# Side-chain substitutions in a minibinder against a Trichoderma CENP-V/GFA protein

The binder covers a surface of exposed strands, bordered by a proline-rich loop and a short helix, on a CENP-V/GFA domain-containing protein from Trichoderma. All structures come from modeling the two proteins together, so every binding outcome is a prediction rather than a measurement.

Target sequence, which may be one domain of the protein: MAQVQDQPIRRTYKGSCHCGAFAYEIDLTELKTVVDCDCSFCSRKGNLYFLTSKEDNFRVVKGSEESLTSYTFGPGNKIHKFCPNCATSMLSRMPNGPPHLQLLLNVRAIQGIDINRIGRRNIFNSKLDPQYAPPTHKGDVPSSIEGGQLYTGSCHCGAVTVAVSCKPLESGEERIAECSCDICQRNACVWISPNFENVVLSGSEDAIGRYVLTDGLTSKVFCHTCGVNMSSFRNELSEEEILQLTEQDVQAYRRGRARCPINVRTLHGVDVGKLKKIMNKVIPCRLHL

Starting binder, 63 residues: MDFEFTKKDGKYIFKAKNAKDLKIIDDDIDYDEDDDDVVIEFDEDDDNALADAYIFIIAWLQQ

Backbone model:
């Protein structure tokens, strides 16, 4: 082949929320850099943004953008949109942005992208939002543990709050895990798995969104208003349903019922980037099995 | 809008007047902080060009 191309090659990529209710296509040149923003919202969601232009030809192929829940805060320069069913962050719009910078895509929702092979441009927007005060916890203090520390946290808007007693996160004694499954990759969650008695999650019924995973065993808990992922828990099964499980799955079920995984990104005062984390490769709702 | 952001001849161009109080909080971006008027060009071929331009735009919109 002797021909040299003068124009960048575009490939069609597909993005979707985990539940599949919203999906889009986009025609991208090679993805070389994503934006990693540390503002009060992005630090809690863990989004990585690809900055798009009209030449990229964003198009919805399933559902509608109007069906996504919109969230804004502060001066309102970004409208963050997430799936109200599964909490996947899909995109953000900048309506007051210039023509070449009005649509930001959450790369974690795009299929076929290895984010570990893409350059990251760290953006320190946390220094531009000094008026954000982390919401205070709105519930009881959980049981303490010996040698432990109390952490409090919240979603971004404060409608859902959490308090956790666990070993100091920087000590290395707490097992801190990321998960490679489809939903945890989309949500960028960082998990600790304390016992239920060491956690208090607080929010009204209307504030708490629940997404039941396909296997029926696990539910993800998120703030219905701002889309921040708070917790993961093992659903209770009937005796008949337990009898249908393999021995391995029964053991995982019993361990999961004793625990209440919490997304560390929601805990106030924690620098998630400095924590020693492991990668769970198999089952997100069971994190360490 | 008190700034312009355009794409011309393989470059992204950010222009703003009265940018004296603009705070760019990023060690990797070099511009003359003493000028009231700012013109910054970003080569489209630079992997970070649009992300660097985003830093200026979001700082402007949030001040």
């Amino acid at each position: 082949m002797a021909q040299v191309q003068d124009q960048p090659i575009r490939r069609t990529y597909k993005g979707s929320c985990h539940c599949g209710a919203f999906a889009y296509e986009i025609d991208l040149t090679e993805l070389k850099t994503v934006v990693d923003c540390d503002c009060s919202f992005c630090s809690r969601k863990g989004n990585l943004y690809f900055l798009t232009s009209k030449e990229d030809n964003f198009r919805v192929v399933k559902g509608s953008e109007e069906s996504l829940t919109s969230y804004t805060f502060g001066p309102g320069n970004k409208i963050h949109k997430f799936c109200p069913n599964c909490a996947t962050s899909m995109l953000s719009r900048m309506p007051n942005g210039p023509p070449h910078l009005q649509l930001l895509l959450n790369v974690r929702a795009i299929q076929g992208i290895d984010i570990n092979r893409i350059g990251r441009r760290n953006i320190f927007n946390s220094k531009l939002d000094p008026q954000y005060a982390p919401p205070t916890h709105k519930g009881d203090v959980p049981s303490s543990i010996e040698g432990g520390q109390l952490y409090t946290g919240s979603c971004h808007c404060g409608a859902v709050t959490v308090a956790v007693s666990c070993k100091p996160l920087e000590s290395g004694e707490e097992r801190i895990a990321e998960c490679s499954c489809d939903i945890c990759q989309r949500n960028a969650c960082v998990w600790i798995s304390p016992n239920f008695e060491n956690v208090v999650l607080s929010g009204s019924e209307d504030a708490i969104g629940r997404y039941v995973l396909t296997d029926g065993l696990t539910s993800k808990v998120f703030c219905h208003t701002c889309g921040v992922n708070m917790s993961s828990f093992r659903n209770e099964l009937s005796e008949e349903e337990i009898l249908q499980l393999t021995e391995q799955d029964v053991q995982a079920y019993r361990r999961g019922r004793a625990r209440c995984p919490i997304n560390v990104r929601t805990l106030h005062g924690v620098d998630v980037g400095k924590l020693k984390k492991i990668m769970n490769k198999v089952i997100p709702c069971r994190l360490h099995l | 809008m008190d700034f312009e952001f355009t794409k011309k001849d393989g470059k992204y161009i950010f222009k703003a007047k009265n940018a004296k109080d603009l705070k760019i909080i990023d060690d990797d971006i070099d511009y003359d902080e003493d000028d009231d008027d700012v013109v910054i060009e970003f080569d489209e071929d630079d992997d970070n060009a649009l992300a660097d331009a985003y830093i200026f735009i979001i700082a402007w919109l949030q001040q």

The binder's second helix lays L50, Y54 and I55 against a nonpolar patch formed by target L51, M94, L101, L104 and I123. Its first strand meets the proline-rich loop at P98 and H100, and its D26 and D52 pair with target R121. Each mutant is built on and compared with the current lead, initially the starting design.

## The second helix and the acidic contacts

The double mutant D52E/Y54F leaves predicted binding essentially unchanged. The longer E52 keeps the salt bridge to target R121. F54 lacks the hydroxyl that hydrogen-bonds to target K78, but in a shifted pose its ring still touches L51, M94 and L104 and reaches V35 and Y49. Both side chains appear to preserve the chemistry that matters, and the lead is retained.

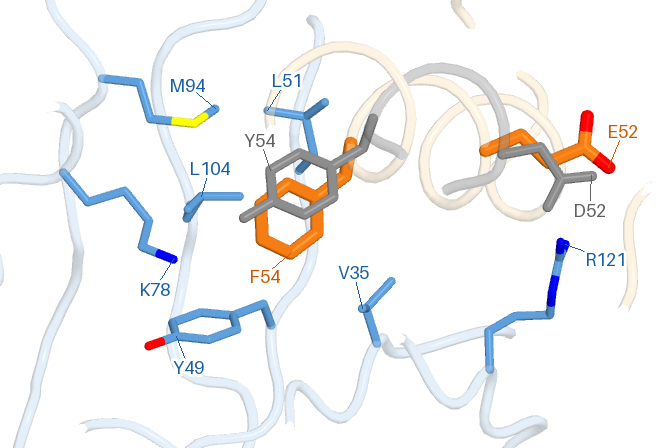
Binder Y54F and D52E near target V35, Y49, L51, K78, M94, L104 and R121, with old side chains gray, new ones orange and target residues blue. These views use one predicted model apiece and draw its polar contacts as dashes; the text counts only contacts that most of the models share.

K7W/I55Y/L61T is predicted to bind far worse. In the lead, K7 forms a salt bridge with target E55, I55 rests on I123, and the L61 backbone hydrogen-bonds to N77. The mutant cannot be placed reliably, so lost charge, added bulk and a threonine poorly suited to a helix remain competing explanations.

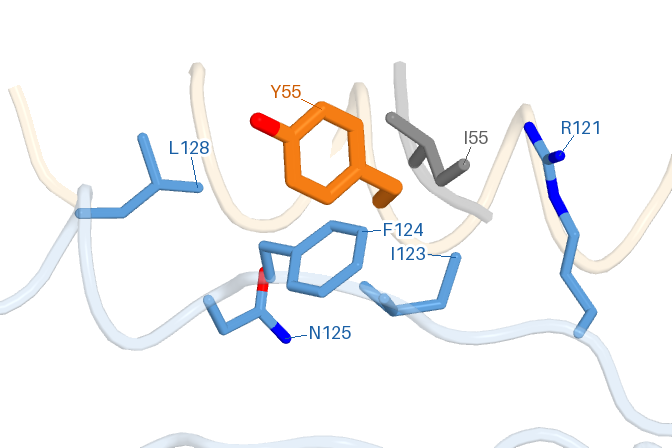
Binder I55Y beside target R121, I123, F124, N125 and L128.

D47W is expected to be a weaker binder. The aspartate pairs with target K32 and makes a backbone hydrogen bond to T33. The mutant's pose is uncertain, but a large ring plausibly fits this polar edge less well than a compact hydrogen-bonding group.

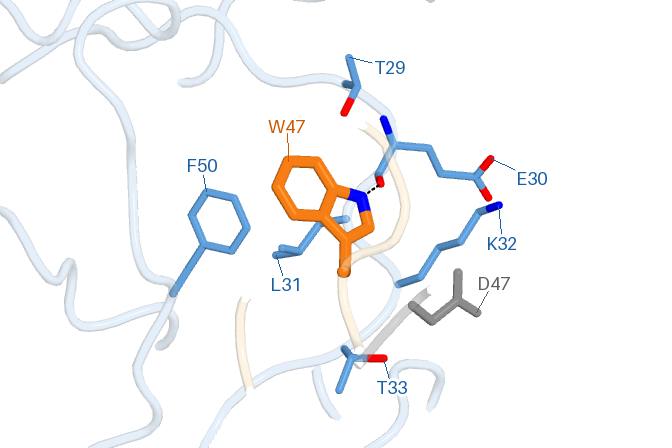
Binder D47W beside target T29, E30, L31, K32, T33 and F50.

Predicted binding is also reduced by D26W. This substitution removes a loop carboxylate that pairs with target R121, and no dependable pose emerges. The missing salt bridge is a likely cause, although the bulk of tryptophan may contribute.

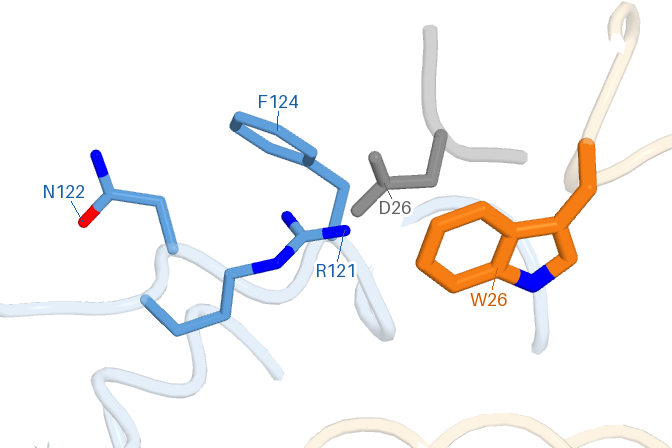
Binder D26W, laid onto the earlier design's pose, near target R121, N122 and F124.

## The interface rim

Q62M is predicted to bind much worse. Near the binder's C-terminus, Q62 only grazes target P75, N77 and L128, and the mutant has no trustworthy placement. Such light contacts do not explain so large a loss.

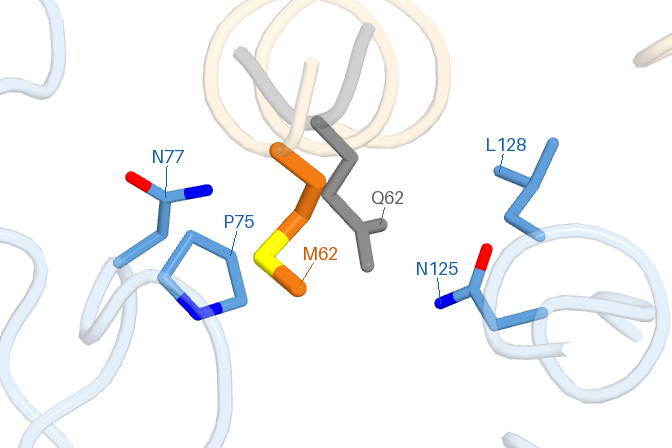
Binder Q62M, laid onto the earlier design's pose, near target P75, N77, N125 and L128.

With Y12H, in the second strand, predicted binding is improved. The tyrosine merely brushes target H100, and the histidine lies just as loosely by S53 and K54. The pose shifts, however: binder F5 moves from target P98 and H100 onto L101, while binder E44 and D45 gain backbone hydrogen bonds to K54 and T29. The smaller ring may act indirectly, by letting the binder settle differently. This mutant becomes the current lead.

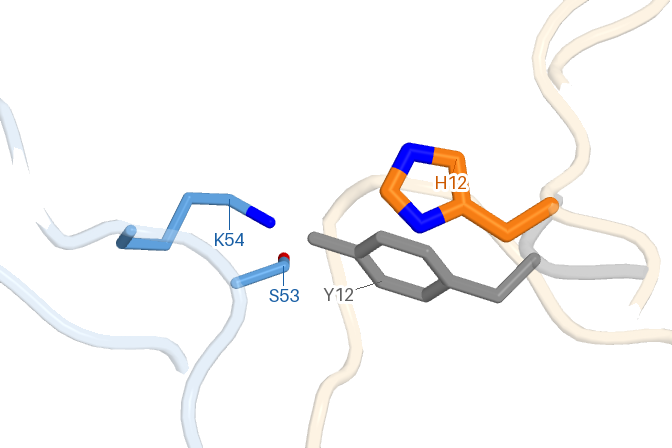
Binder Y12H near target S53 and K54, with the old binder laid onto the new pose.

D28Q/I29L is expected to bind about as well as the lead and is not carried forward. In the binder's loop, D28 forms a salt bridge with target R121, whereas Q28 hydrogen-bonds to R121 and the R120 backbone. Position 29 hardly reaches R121 with either side chain. Neutral hydrogen bonds seem able to stand in for this ion pair.

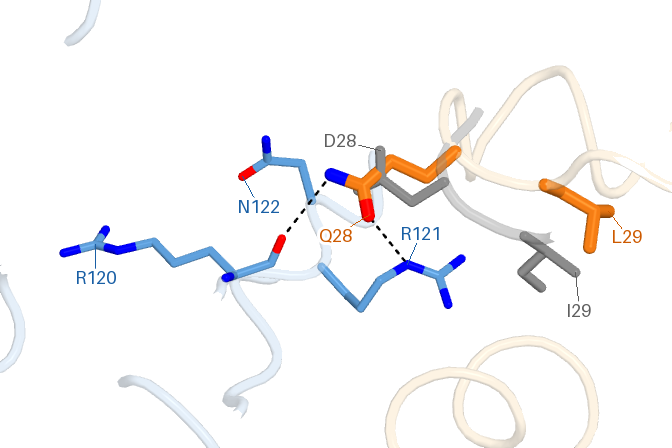
Binder D28Q and I29L near target R120, R121 and N122.

For F5V/D28E/L61F, predicted binding is sharply reduced, and the pose is unresolved. In the lead, F5 lies on target L101, D28 engages R121, and L61 fits against N77, M94 and N96. Valine may be too short, or phenylalanine too bulky, but no substitution is tested alone.

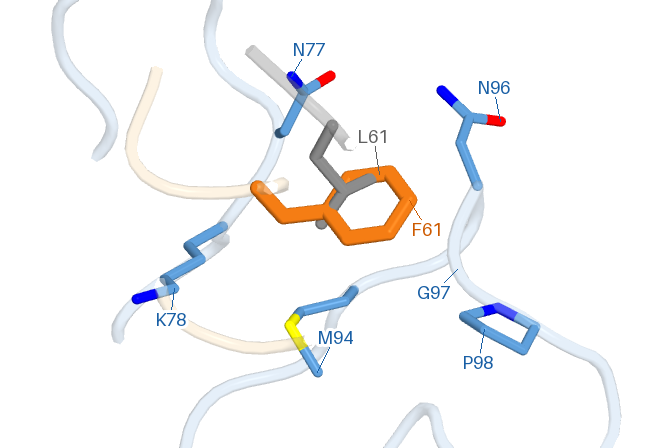
Binder L61F beside target N77, K78, M94, N96, G97 and P98.

Q62L is expected to be a far weaker binder, again without a reliable pose. Here Q62 sits in only marginal contact with target N77, N125, L128 and D129. Since methionine and leucine fare alike, this largely polar rim may favor a polar side chain, though the contacts offer no mechanism.

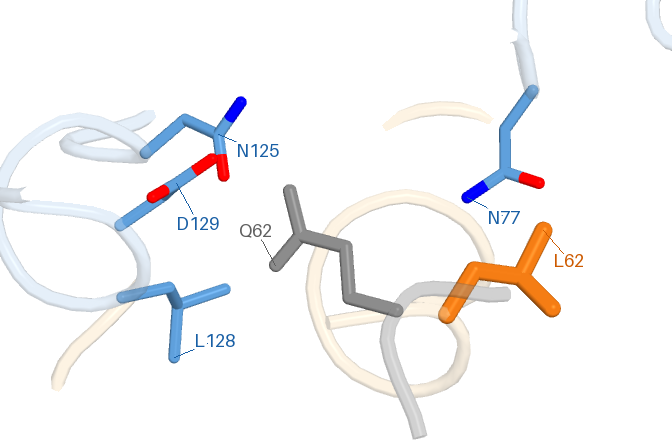
Binder Q62L, laid onto the earlier design's pose, near target N77, N125, L128 and D129.

## The arginine flank and the proline-rich loop

D28M makes no appreciable difference to predicted binding, and the lead stays. Methionine gives up the salt bridge to target R121 but keeps the backbone hydrogen bond and reaches I123 and F124. As a single substitution, it indicates that the charge at binder position 28 is dispensable, perhaps because nonpolar contact compensates.

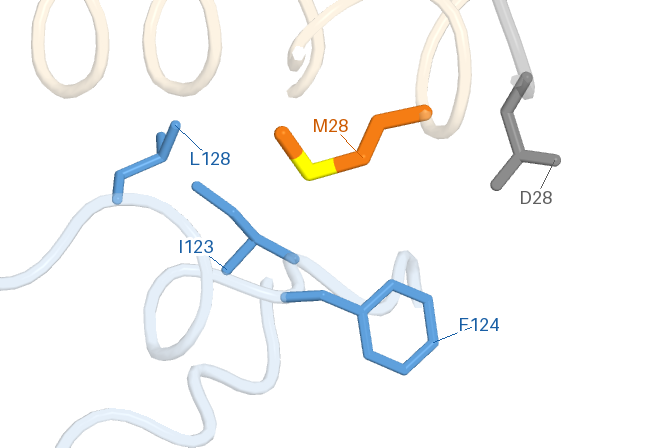
Binder D28M near target I123, F124 and L128, with the old binder laid onto the new pose.

F5Y/D28Q/Y31I is predicted to bind far better and becomes the current lead. Where F5 touches only target L101, Y5 also lies along P98 and P99 and hydrogen-bonds to the P99 backbone. Q28 keeps just the backbone bond to R121, and position 31 has no persistent target contact before or after. Binder H12 and F14 also close on target L101. Tyrosine is a plausible contributor, since aromatic rings stack well on proline and its hydroxyl can bind an exposed carbonyl, but its share is not isolated.

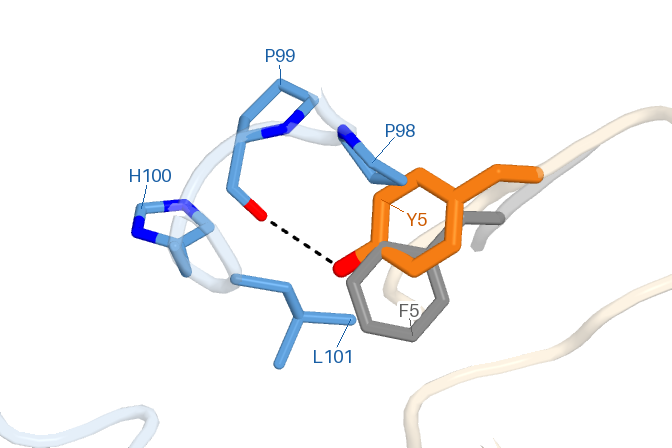
Binder F5Y against target P98, P99, H100 and L101, with the old binder laid onto the new pose.

## The second helix and neighboring loops

I55V/I57V is expected to be a stronger binder and takes over as the current lead. Position 55 now has no lasting target contact as either residue. V57 lets go of target L51 but keeps M94, P98 and L101, while binder D47 gains a salt bridge to R10 and hydrogen bonds to T29. Shorter side chains may let the helix seat more favorably, although neither can be credited alone.

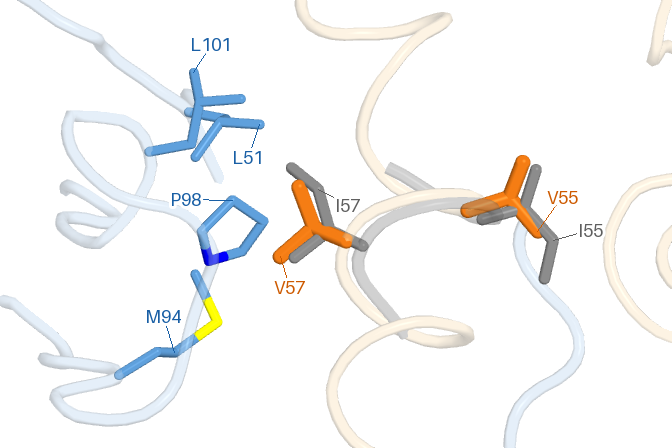
Binder I57V and I55V, with target L51, M94, P98 and L101.

D26L/I58L is predicted to bind far worse. D26 pairs with target R121 and touches I123, whereas L26 only skims P98 in a shifted pose. Position 58 makes glancing contacts either way, and binder Y5 loses its hold on target P98 and P99. Together with D26W, this suggests that the aspartate helps orient the binder, though I58L may share responsibility.

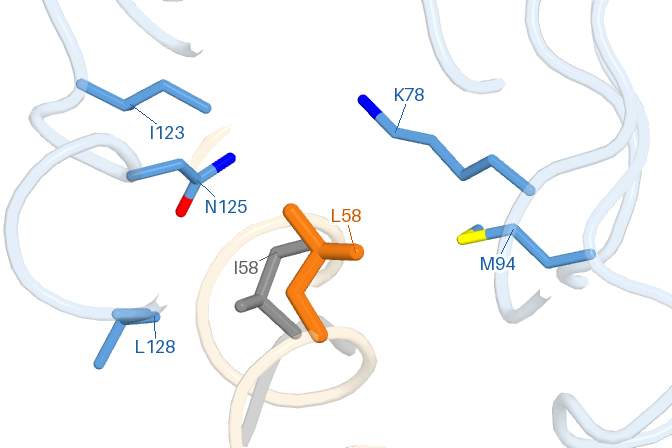
Binder I58L near target K78, M94, I123, N125 and L128.

With D47N, predicted binding is about the same, and the substitution is not adopted. Asparagine loses the salt bridge to target R10 but still rests on L28 and F50, hydrogen-bonds to T29 and adds a bond to D56. Set against D47W, this implies that compact shape and polarity matter more here than charge.

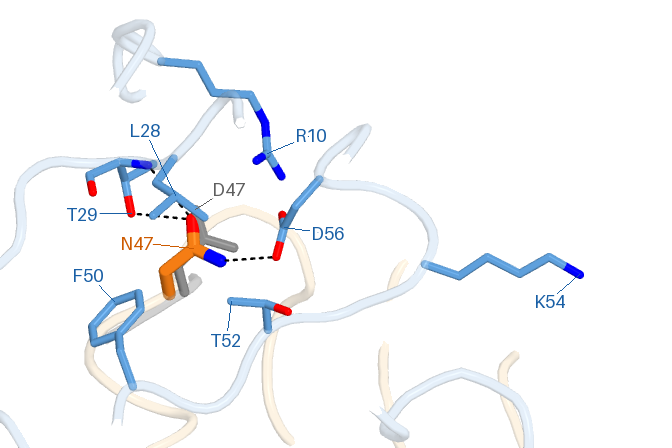
Binder D47N among target R10, L28, T29, F50, T52, K54 and D56.

## What the target favors

The best design carries F5Y, Y12H, D28Q, Y31I, I55V and I57V. It is predicted to bind far better than the start, and its interface is modeled with confidence.

Final sequence: MDFEYTKKDGKHIFKAKNAKDLKIIDDQIDIDEDDDDVVIEFDEDDDNALADAYVFVIAWLQQ

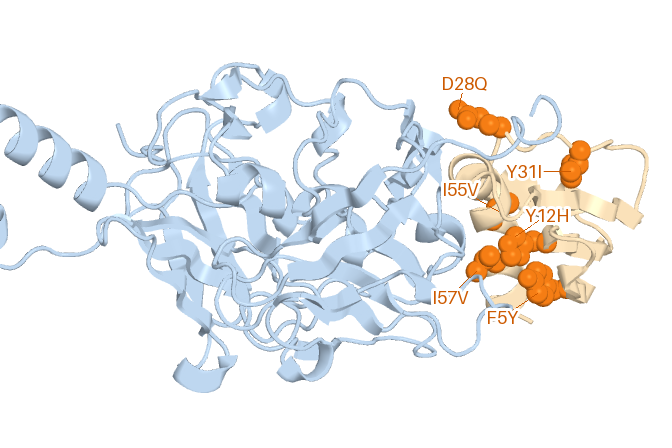
The whole final complex, with the target pale blue, the binder pale orange and side chains that differ from the start as orange spheres.

The predictions favor a nonpolar center, with binder L50, an aromatic ring at 54, V57 and L61 covering target V35, L51, M94, L101 and L104. Against the target's P98–L101 loop, they favor tyrosine at binder position 5 and histidine over tyrosine at 12, with F14 and W60 adding contact. Valines at 55 and 57 are favored as a pair.

Around that center, the models favor aspartate at binder position 26 and retain an acid at 52, both facing target R121. Position 47 suits a small polar residue near target T29, and 62 suits glutamine, while 28 accepts neutral side chains. The predictions argue against tryptophan at 26 or 47 and methionine or leucine at 62. Leucine at 26 and replacements for L61 also warrant caution, although that evidence comes only from combined substitutions.